# Fitting an antibody Fv to an XRE family regulator

A protein surface that mixes charged and nonpolar groups poses a problem of exchange: a binder must displace water and replace the interactions that water supplied. The target here, a DNA-binding XRE family transcriptional regulator from an unclassified Sphingomonas (possibly a single domain of it), offered such a surface across its helices and loops. All structures and binding outcomes below came from computation, and none was measured.

Target sequence: MILIVRGATGNIAVDATAMDVRQRLGQNIRRLRRARGLAQEKFALQFGIDRTYVSGIERGARNPTVTIVQRFADALEVPIAELFAEHE

Starting Fv: VH: EVQLVESGGGLVQPGGSLRLSCAASGFTISDYIMSWVRQAPGKGLEWVSVIKNSGTINYADSVKGRFTISRHNSKNTLYLQMNSLRAEDTAVYYCARNYLGIIVWGQGTTVTVSS VL: DIVMTQSPSFLSASVGDRVTITCRASQGVDSFYLAWYQQKPGKAPKLLIYAASKLASGVPSRFSGSGSGTEFTLTISSLQPEDFATYYCQQHNLQIPWTFGQGTKLEIK

The predicted pose of the binder on its target:
Amino acid sequence: MILIVRGATGNIAVDATAMDVRQRLGQNIRRLRRARGLAQEKFALQFGIDRTYVSGIERGARNPTVTIVQRFADALEVPIAELFAEHE
Amino acid sequence: EVQLVESGGGLVQPGGSLRLSCAASGFTISDYIMSWVRQAPGKGLEWVSVIKNSGTINYADSVKGRFTISRHNSKNTLYLQMNSLRAEDTAVYYCARNYLGIIVWGQGTTVTVSS
Amino acid sequence: DIVMTQSPSFLSASVGDRVTITCRASQGVDSFYLAWYQQKPGKAPKLLIYAASKLASGVPSRFSGSGSGTEFTLTISSLQPEDFATYYCQQHNLQIPWTFGQGTKLEIK
């Protein structure tokens, strides 16, 4: 497992264990949302949250509060721990 | 395996109280959206209450103020406290768990409200 | 509240028939939160379809679901004797209350 190494072209990662927890959260939310056929815009509307904020979370660019993460878990009907599962 | 076993149903007079229990096994109830659904004799299904991952609780208007959903995490048990019972509360009460849009049901416990 | 209305309320059909049950919502429902159940007398409901079109584990492939928005359909492509039951649609959107259709009783001739 290799750490994420910052290079001239940005954050190029070759090692999953170096992935930021925000990136892991975002990837799990996107995967579960897409598996259920939920568009990002419609998903955001269910929370009363700006869709650019949801997009930022899914890209790992945002650090949502724990209560926001719980609301995602509720919307996706999964345990909160599943949003942080190491996978892929 | 995931199992939900309801208990605590019985015959009660109008205005009385009962507490239903739903013992869960194969998963931790505090991690999941849990709900109660009822079915009056010969009638369709009616949602009663939900407790979500976040702890958010909602009730059907027909039971609001009279019923209380709760859980005891160390016992892995969901409860429905039913007060001020009415004849129209007569039903089979099911406990249910939501996971990824999949709903698993218990076998139900029967509540009869009759004078 | 989102009212779910099923049609027909009662259906009689022969083994081998293609059967279609419709569920109409009073407001748009995300397919993600739309489910279909089968209930036999004296038994708890059994999930058939979730997310409007996804087949639940262990459910025969003759069952299928479709639709979006305000109209959803459960189809049995070739009716079998064991399909005698009452069928319910349900929406479980985050915005409460969750509601069921009134049910469709299917009788096998």

Residues are numbered sequentially along each chain, without an antibody numbering scheme. Binder residues carry the label VH or VL, and unlabelled residues belong to the target.

In the starting model, VH lay against the stretch from Gln70 to Glu82, while VL reached Arg36, Leu38, Gln46 and Ala75 to Glu77. Each mutant was made from the best design so far, the incumbent, and compared with it.

## CDR-H3 and CDR-H1

The edit VH Leu100Arg raised predicted affinity. The leucine, in CDR-H3, had rested against Val78 and hydrogen-bonded through its backbone to Arg36 and Glu77. Arginine kept these interactions, added packing against Leu32 and Arg36, and formed a salt bridge with Glu82. Its long aliphatic stem and charged tip probably suited a nonpolar patch with an acid at its edge, outweighing the nearby positive charges of Arg31 and Arg36. VL Leu94 lost contact with Ala75. This mutant became the incumbent.

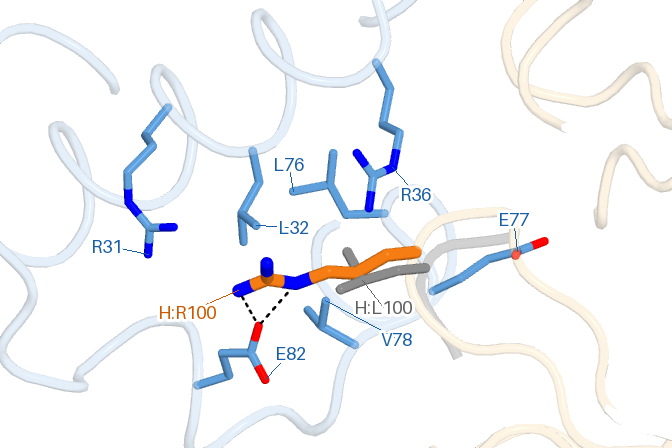
VH Leu100Arg near Arg31, Leu32, Arg36, Glu77, Val78 and Glu82, with the old side chain gray, the new one orange and target residues blue. These views use one predicted model apiece and draw its polar contacts as dashes; the description keeps to bonds found in a majority of the models.

Combining VH Ile33Asn with VH Arg100Lys gave lower predicted affinity. In CDR-H1, asparagine exchanged the isoleucine's packing on Asp74 and Glu77 for a hydrogen bond to the Asp74 backbone. Lysine still paired with Glu82 but gave up Leu32 and Arg36, and VL Tyr33 lost its hydrogen bonds to Gln46 and Ala75. Keeping the salt bridge was not enough, although either edit could have caused the decline.

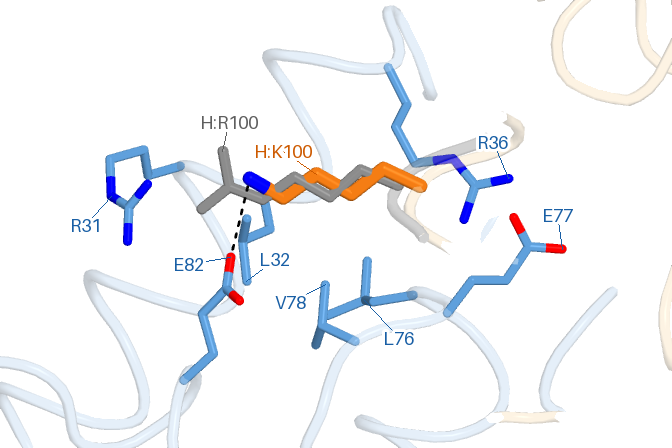
VH Arg100Lys among Arg31, Leu32, Arg36, Glu77, Val78 and Glu82.

## The margins of the paratope

Predicted affinity fell sharply with VL Asp30Thr and VL Tyr50Ile. The CDR-L1 aspartate had only grazed Leu38, Lys42 and Gln46 in the incumbent, and the framework tyrosine had no consistent contact with the target. The mutant could not be placed reliably on the target. The old contacts did not explain so large a loss, though the tyrosine may have supported neighbouring loops.

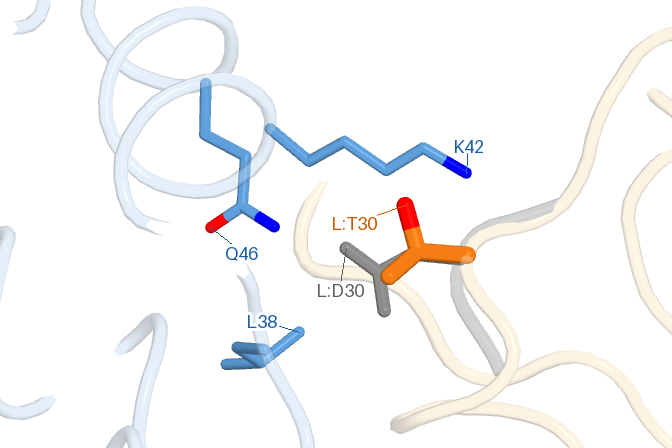
VL Asp30Thr, overlaid on the earlier pose, beside Leu38, Lys42 and Gln46.

The mutant carrying VH Tyr32Trp and VL Ala51Arg had much lower predicted affinity. The tyrosine, in CDR-H1, had lain against Pro79, a common partner for aromatic rings, while the CDR-L2 alanine made no lasting contact. Both replacements added bulk, and one added charge. With no dependable model of the complex, their effects could not be separated.

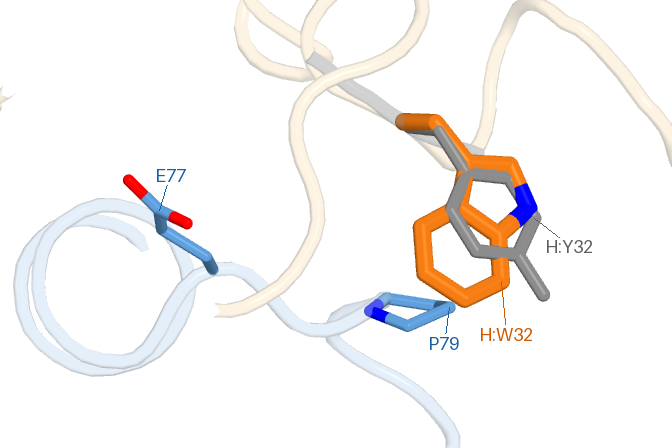
VH Tyr32Trp, superimposed on the earlier pose, near Glu77 and Pro79.

## Around Asp74 and Glu77

On its own, VH Ile33Ser lowered predicted affinity greatly. Isoleucine had packed against Asp74 and Glu77, and with serine no convincing binding mode emerged. Acidic residues have carbon atoms to cover as well as charges to satisfy, and a small polar side chain probably covered them poorly. The earlier asparagine mutant, which also lost this packing, was consistent with that reading.

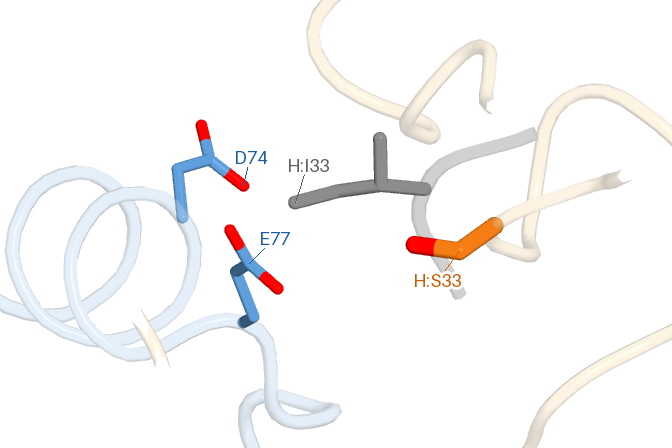
VH Ile33Ser next to Asp74 and Glu77.

Pairing VH Ser54His with VL Tyr50Trp produced a steep drop in predicted affinity. The CDR-H2 serine had fitted against Gln70 and hydrogen-bonded to Asp74, where an imidazole ring might have been too large. The mutant's placement was uncertain, however, and enlarging the framework tyrosine, which had no regular target partner, could also have been responsible.

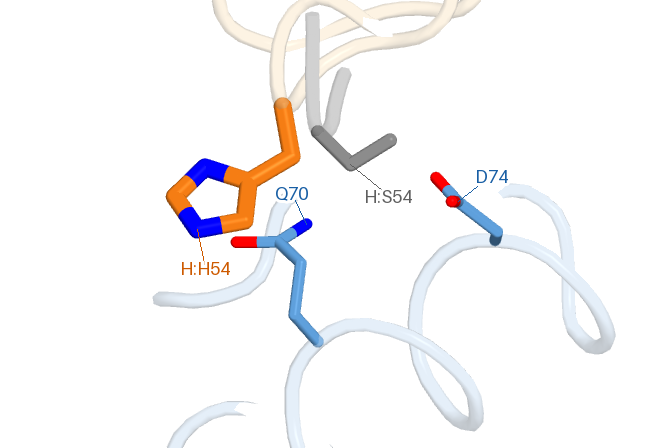
VH Ser54His, laid onto the earlier pose, beside Gln70 and Asp74.

With VH Asn98Arg, predicted affinity was essentially unchanged. This CDR-H3 position kept its packing on Glu77 and traded a hydrogen bond for a salt bridge to it. Meanwhile, VH Asn53 lost a hydrogen bond to Asp74, VL Tyr33 lost one to Gln46, and VL Phe32 came away from Glu77. These losses may have cancelled any gain from the ion pair, and the incumbent stayed.

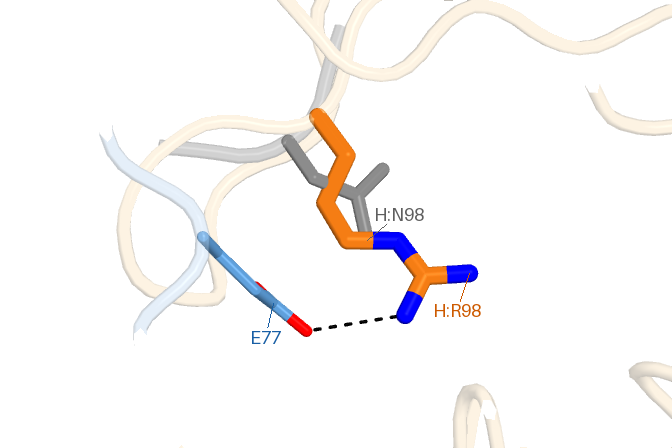
VH Asn98Arg alongside Glu77.

## The VL loops

The single edit VL Lys54Phe left predicted affinity far lower. The lysine, in CDR-L2, had merely brushed Ala35, yet the phenylalanine mutant found no well-defined position on the target. An aromatic ring may have been ill suited to this edge of the interface, but the contacts offered no clear explanation.

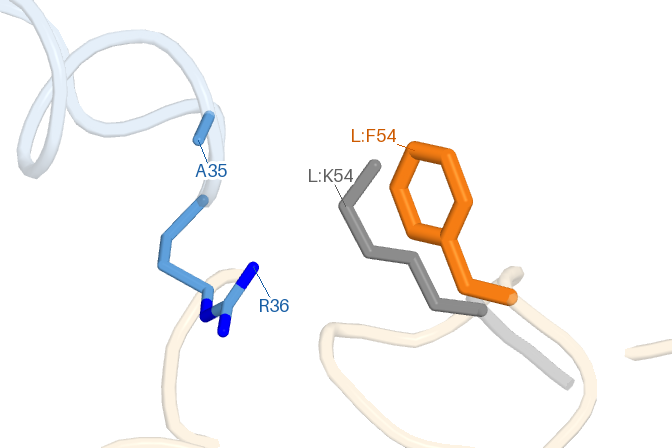
VL Lys54Phe, overlaid on the earlier pose, near Ala35 and Arg36.

Predicted affinity rose when VL Asp30Ile was combined with VL His92Arg. Isoleucine packed against Leu38, which the aspartate had scarcely reached, and in CDR-L3 arginine replaced the histidine's hydrogen bond to Glu77 with a salt bridge. VL Leu94 also settled against Gln46 and Ala75, while VH Asn98 let go of Glu77 and VL Tyr33 lost its bond to Gln46. Each edit made chemical sense, matching nonpolar with nonpolar or base with acid, but neither was tested alone. Both were carried into the new incumbent.

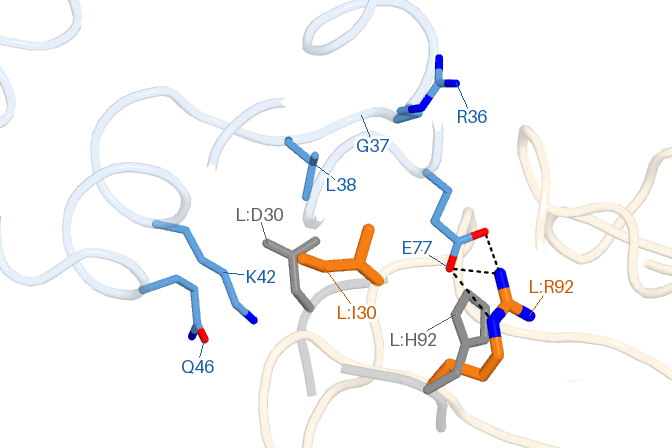
VL Asp30Ile and VL His92Arg with Arg36, Leu38, Lys42, Gln46 and Glu77.

Together, VL Phe32Tyr and VL Leu94Gly lowered predicted affinity. In CDR-L1, tyrosine kept the phenylalanine's packing on Arg36 and Glu77 and added hydrogen bonds to those residues and to the Leu76 backbone. VL Lys54 gained a bond to the Ala35 backbone. In CDR-L3, however, glycine surrendered the leucine's packing on Gln46 and Ala75. The lost surface, a looser loop or the cost of taking a hydroxyl out of water could each have outweighed the new bonds.

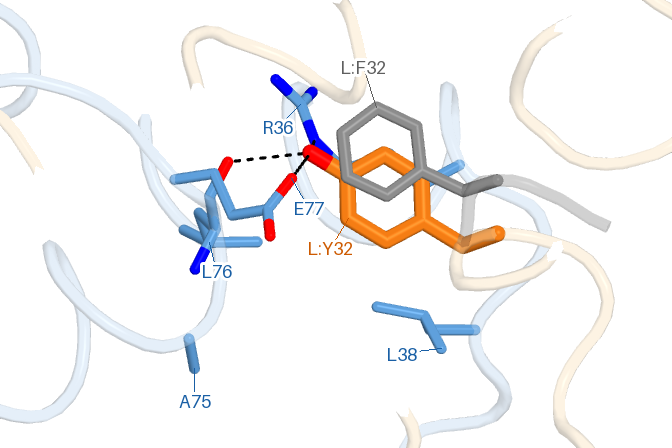
VL Phe32Tyr among Arg36, Leu38, Ala75, Leu76 and Glu77.

## CDR-H3 at Pro79 and Glu82

Predicted affinity was far lower for VH Tyr99Ser. Tyrosine had spread across Val78, Pro79 and Glu82 and hydrogen-bonded to Glu82, whereas serine made only a glancing contact with Glu77. Although serine retained a hydroxyl, it lacked the ring that apparently both covered the nonpolar loop surface and carried that hydroxyl out to the acid.

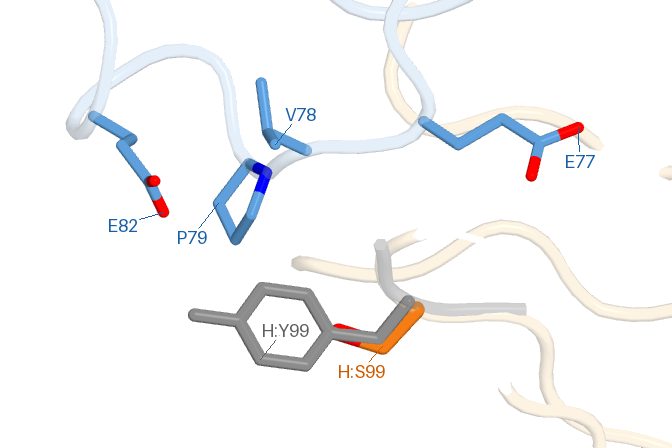
VH Tyr99Ser beside Glu77, Val78, Pro79 and Glu82.

## CDR-L3 and its neighbours

The edit VL Gln95Thr made no appreciable difference to predicted affinity. The CDR-L3 glutamine had no steady partner in the incumbent, and threonine only skimmed Gln46. Exchanging neutral polar residues at the periphery evidently changed little, and the glutamine was retained.

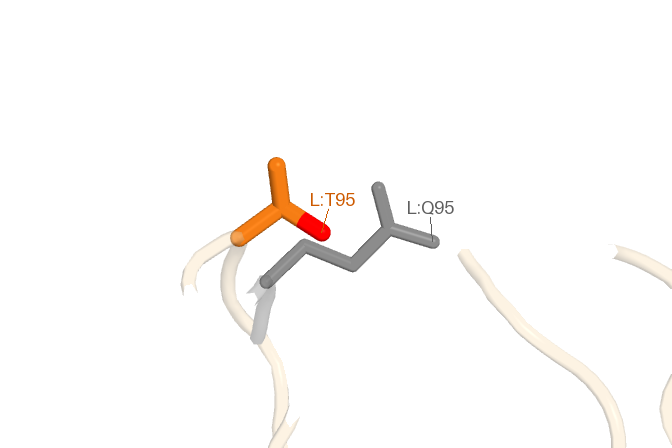
VL Gln95Thr, with no target residue near enough to be drawn.

A mutant joining VL Phe32Tyr to VL Leu94Ile showed lower predicted affinity. Tyrosine again hydrogen-bonded to Arg36, Glu77 and the Leu76 backbone, and also touched Leu38. Isoleucine kept Gln46 but exchanged Ala75 for Phe47. Because the decline recurred with a large nonpolar residue at VL 94, suspicion fell on the tyrosine hydroxyl. Both mutants had also lost the leucine's contact with Ala75, however, so the cause remained open.

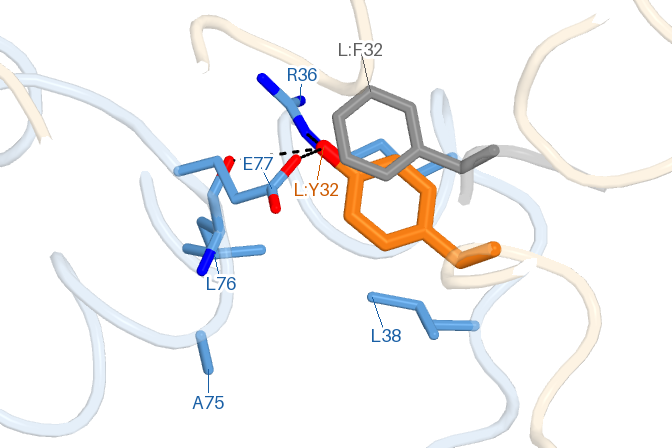
VL Phe32Tyr in this mutant, with Arg36, Leu38, Ala75, Leu76 and Glu77.

Introducing VL Arg92His and VL Leu94His cut predicted affinity severely. The edits removed the arginine that paired with Glu77 and the leucine that covered Gln46 and Ala75, and no trustworthy complex resulted. Earlier incumbents had accommodated histidine at VL 92, so the polar ring at VL 94, or the combination, may have been the larger problem.

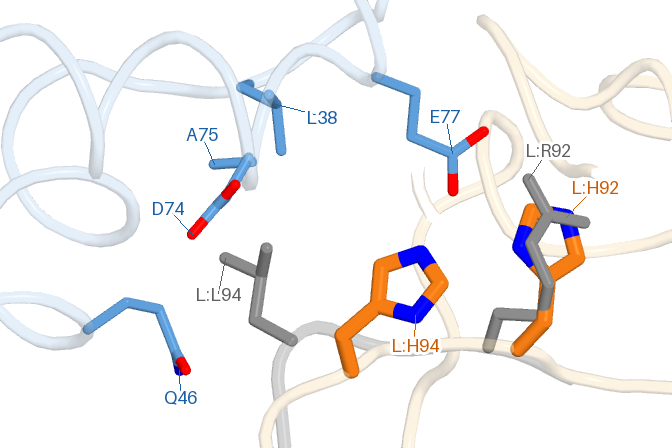
VL Arg92His and VL Leu94His, laid onto the earlier pose, near Leu38, Gln46, Asp74, Ala75 and Glu77.

For VL Arg92Leu with VL Leu94Val, predicted affinity was much lower. Leucine could offer Glu77 neither a charge nor a side-chain hydrogen bond, and valine had less reach toward Gln46 and Ala75. Either change might have mattered, but the modelled arrangement was too uncertain to show which.

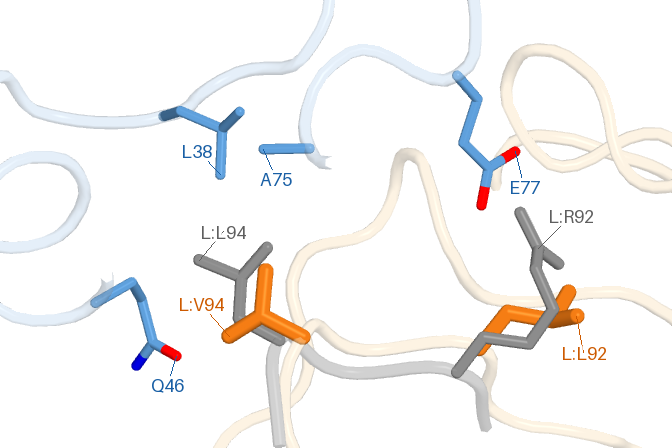
VL Arg92Leu and VL Leu94Val, superimposed on the earlier pose, near Leu38, Gln46, Ala75 and Glu77.

## CDR-H2 against the Asp74 helix

The edits VH Lys52Leu and VH Asn53Val together gave higher predicted affinity. The lysine had packed on Asp74 without a salt bridge, and leucine kept that packing. Valine gave up the asparagine's hydrogen bond to the Val78 backbone, but lay against Gln70 and bonded to Asp74 through its own backbone. Elsewhere, VH Asn98 regained Glu77, VH Ile33 lost it, and VL Leu94 shifted from Gln46 to Asp74. Nonpolar side chains may have been cheaper to bury here, though the credit belonged to the pair. This mutant became the incumbent.

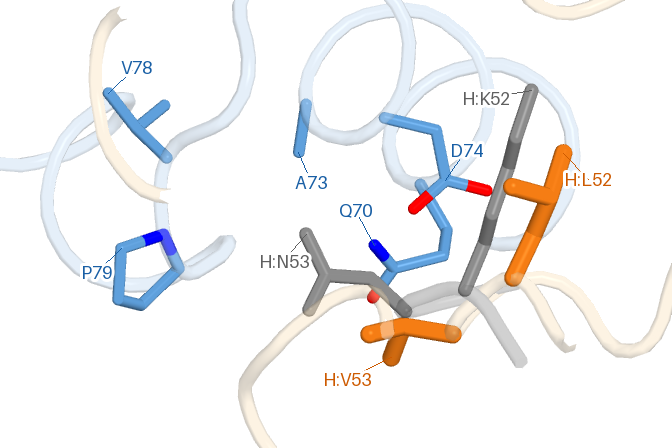
VH Lys52Leu and VH Asn53Val with Gln70, Ala73, Asp74, Val78 and Pro79.

## The resulting interface

That incumbent was the best design overall, carrying VH Lys52Leu, VH Asn53Val, VH Leu100Arg, VL Asp30Ile and VL His92Arg. Its predicted affinity was far higher than that of the starting Fv, although the modelled interface was only moderately certain.

Final Fv: VH: EVQLVESGGGLVQPGGSLRLSCAASGFTISDYIMSWVRQAPGKGLEWVSVILVSGTINYADSVKGRFTISRHNSKNTLYLQMNSLRAEDTAVYYCARNYRGIIVWGQGTTVTVSS VL: DIVMTQSPSFLSASVGDRVTITCRASQGVISFYLAWYQQKPGKAPKLLIYAASKLASGVPSRFSGSGSGTEFTLTISSLQPEDFATYYCQQRNLQIPWTFGQGTKLEIK

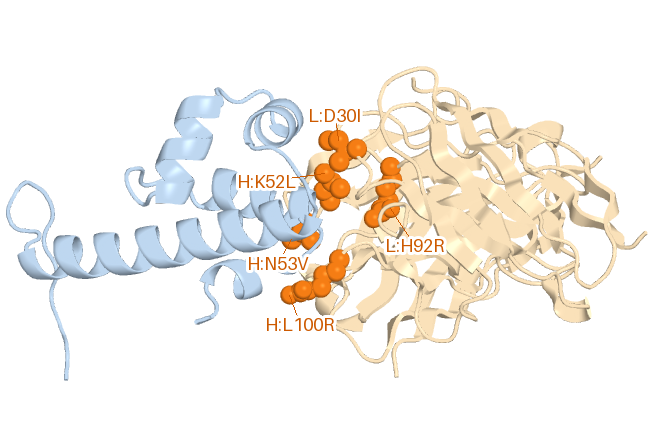
The whole final complex, with the target pale blue, the binder pale orange and side chains that differ from the start shown as orange spheres.

## What the target asked of a binder

The predictions favored a binder centred on Asp74 to Glu82, with the firmest evidence coming from single edits. VH 99 called for a ring like tyrosine's, covering Val78 and Pro79 while reaching Glu82. VH 100 did best with arginine, which packed on Val78 and paired with Glu82, and VH 33 with nonpolar bulk against Asp74.

Paired edits suggested aliphatic residues at VH 52 and VH 53 along the Asp74 helix, isoleucine at VL 30 against Leu38, and arginine at VL 92 facing Glu77. They also supported keeping VH Tyr32 on Pro79, the small VH Ser54 at Asp74, VL Phe32 on Arg36 and VL Leu94 on Ala75.

The predictions argued against shrinking VH Ile33 or VH Tyr99 to serine, placing phenylalanine at VL 54, and assuming that residues with little target contact, such as VL Tyr50, were free to change. Extra hydrogen bonds or salt bridges did not guarantee higher predicted affinity. The favored designs satisfied the target's acids while keeping the surrounding carbon surface covered.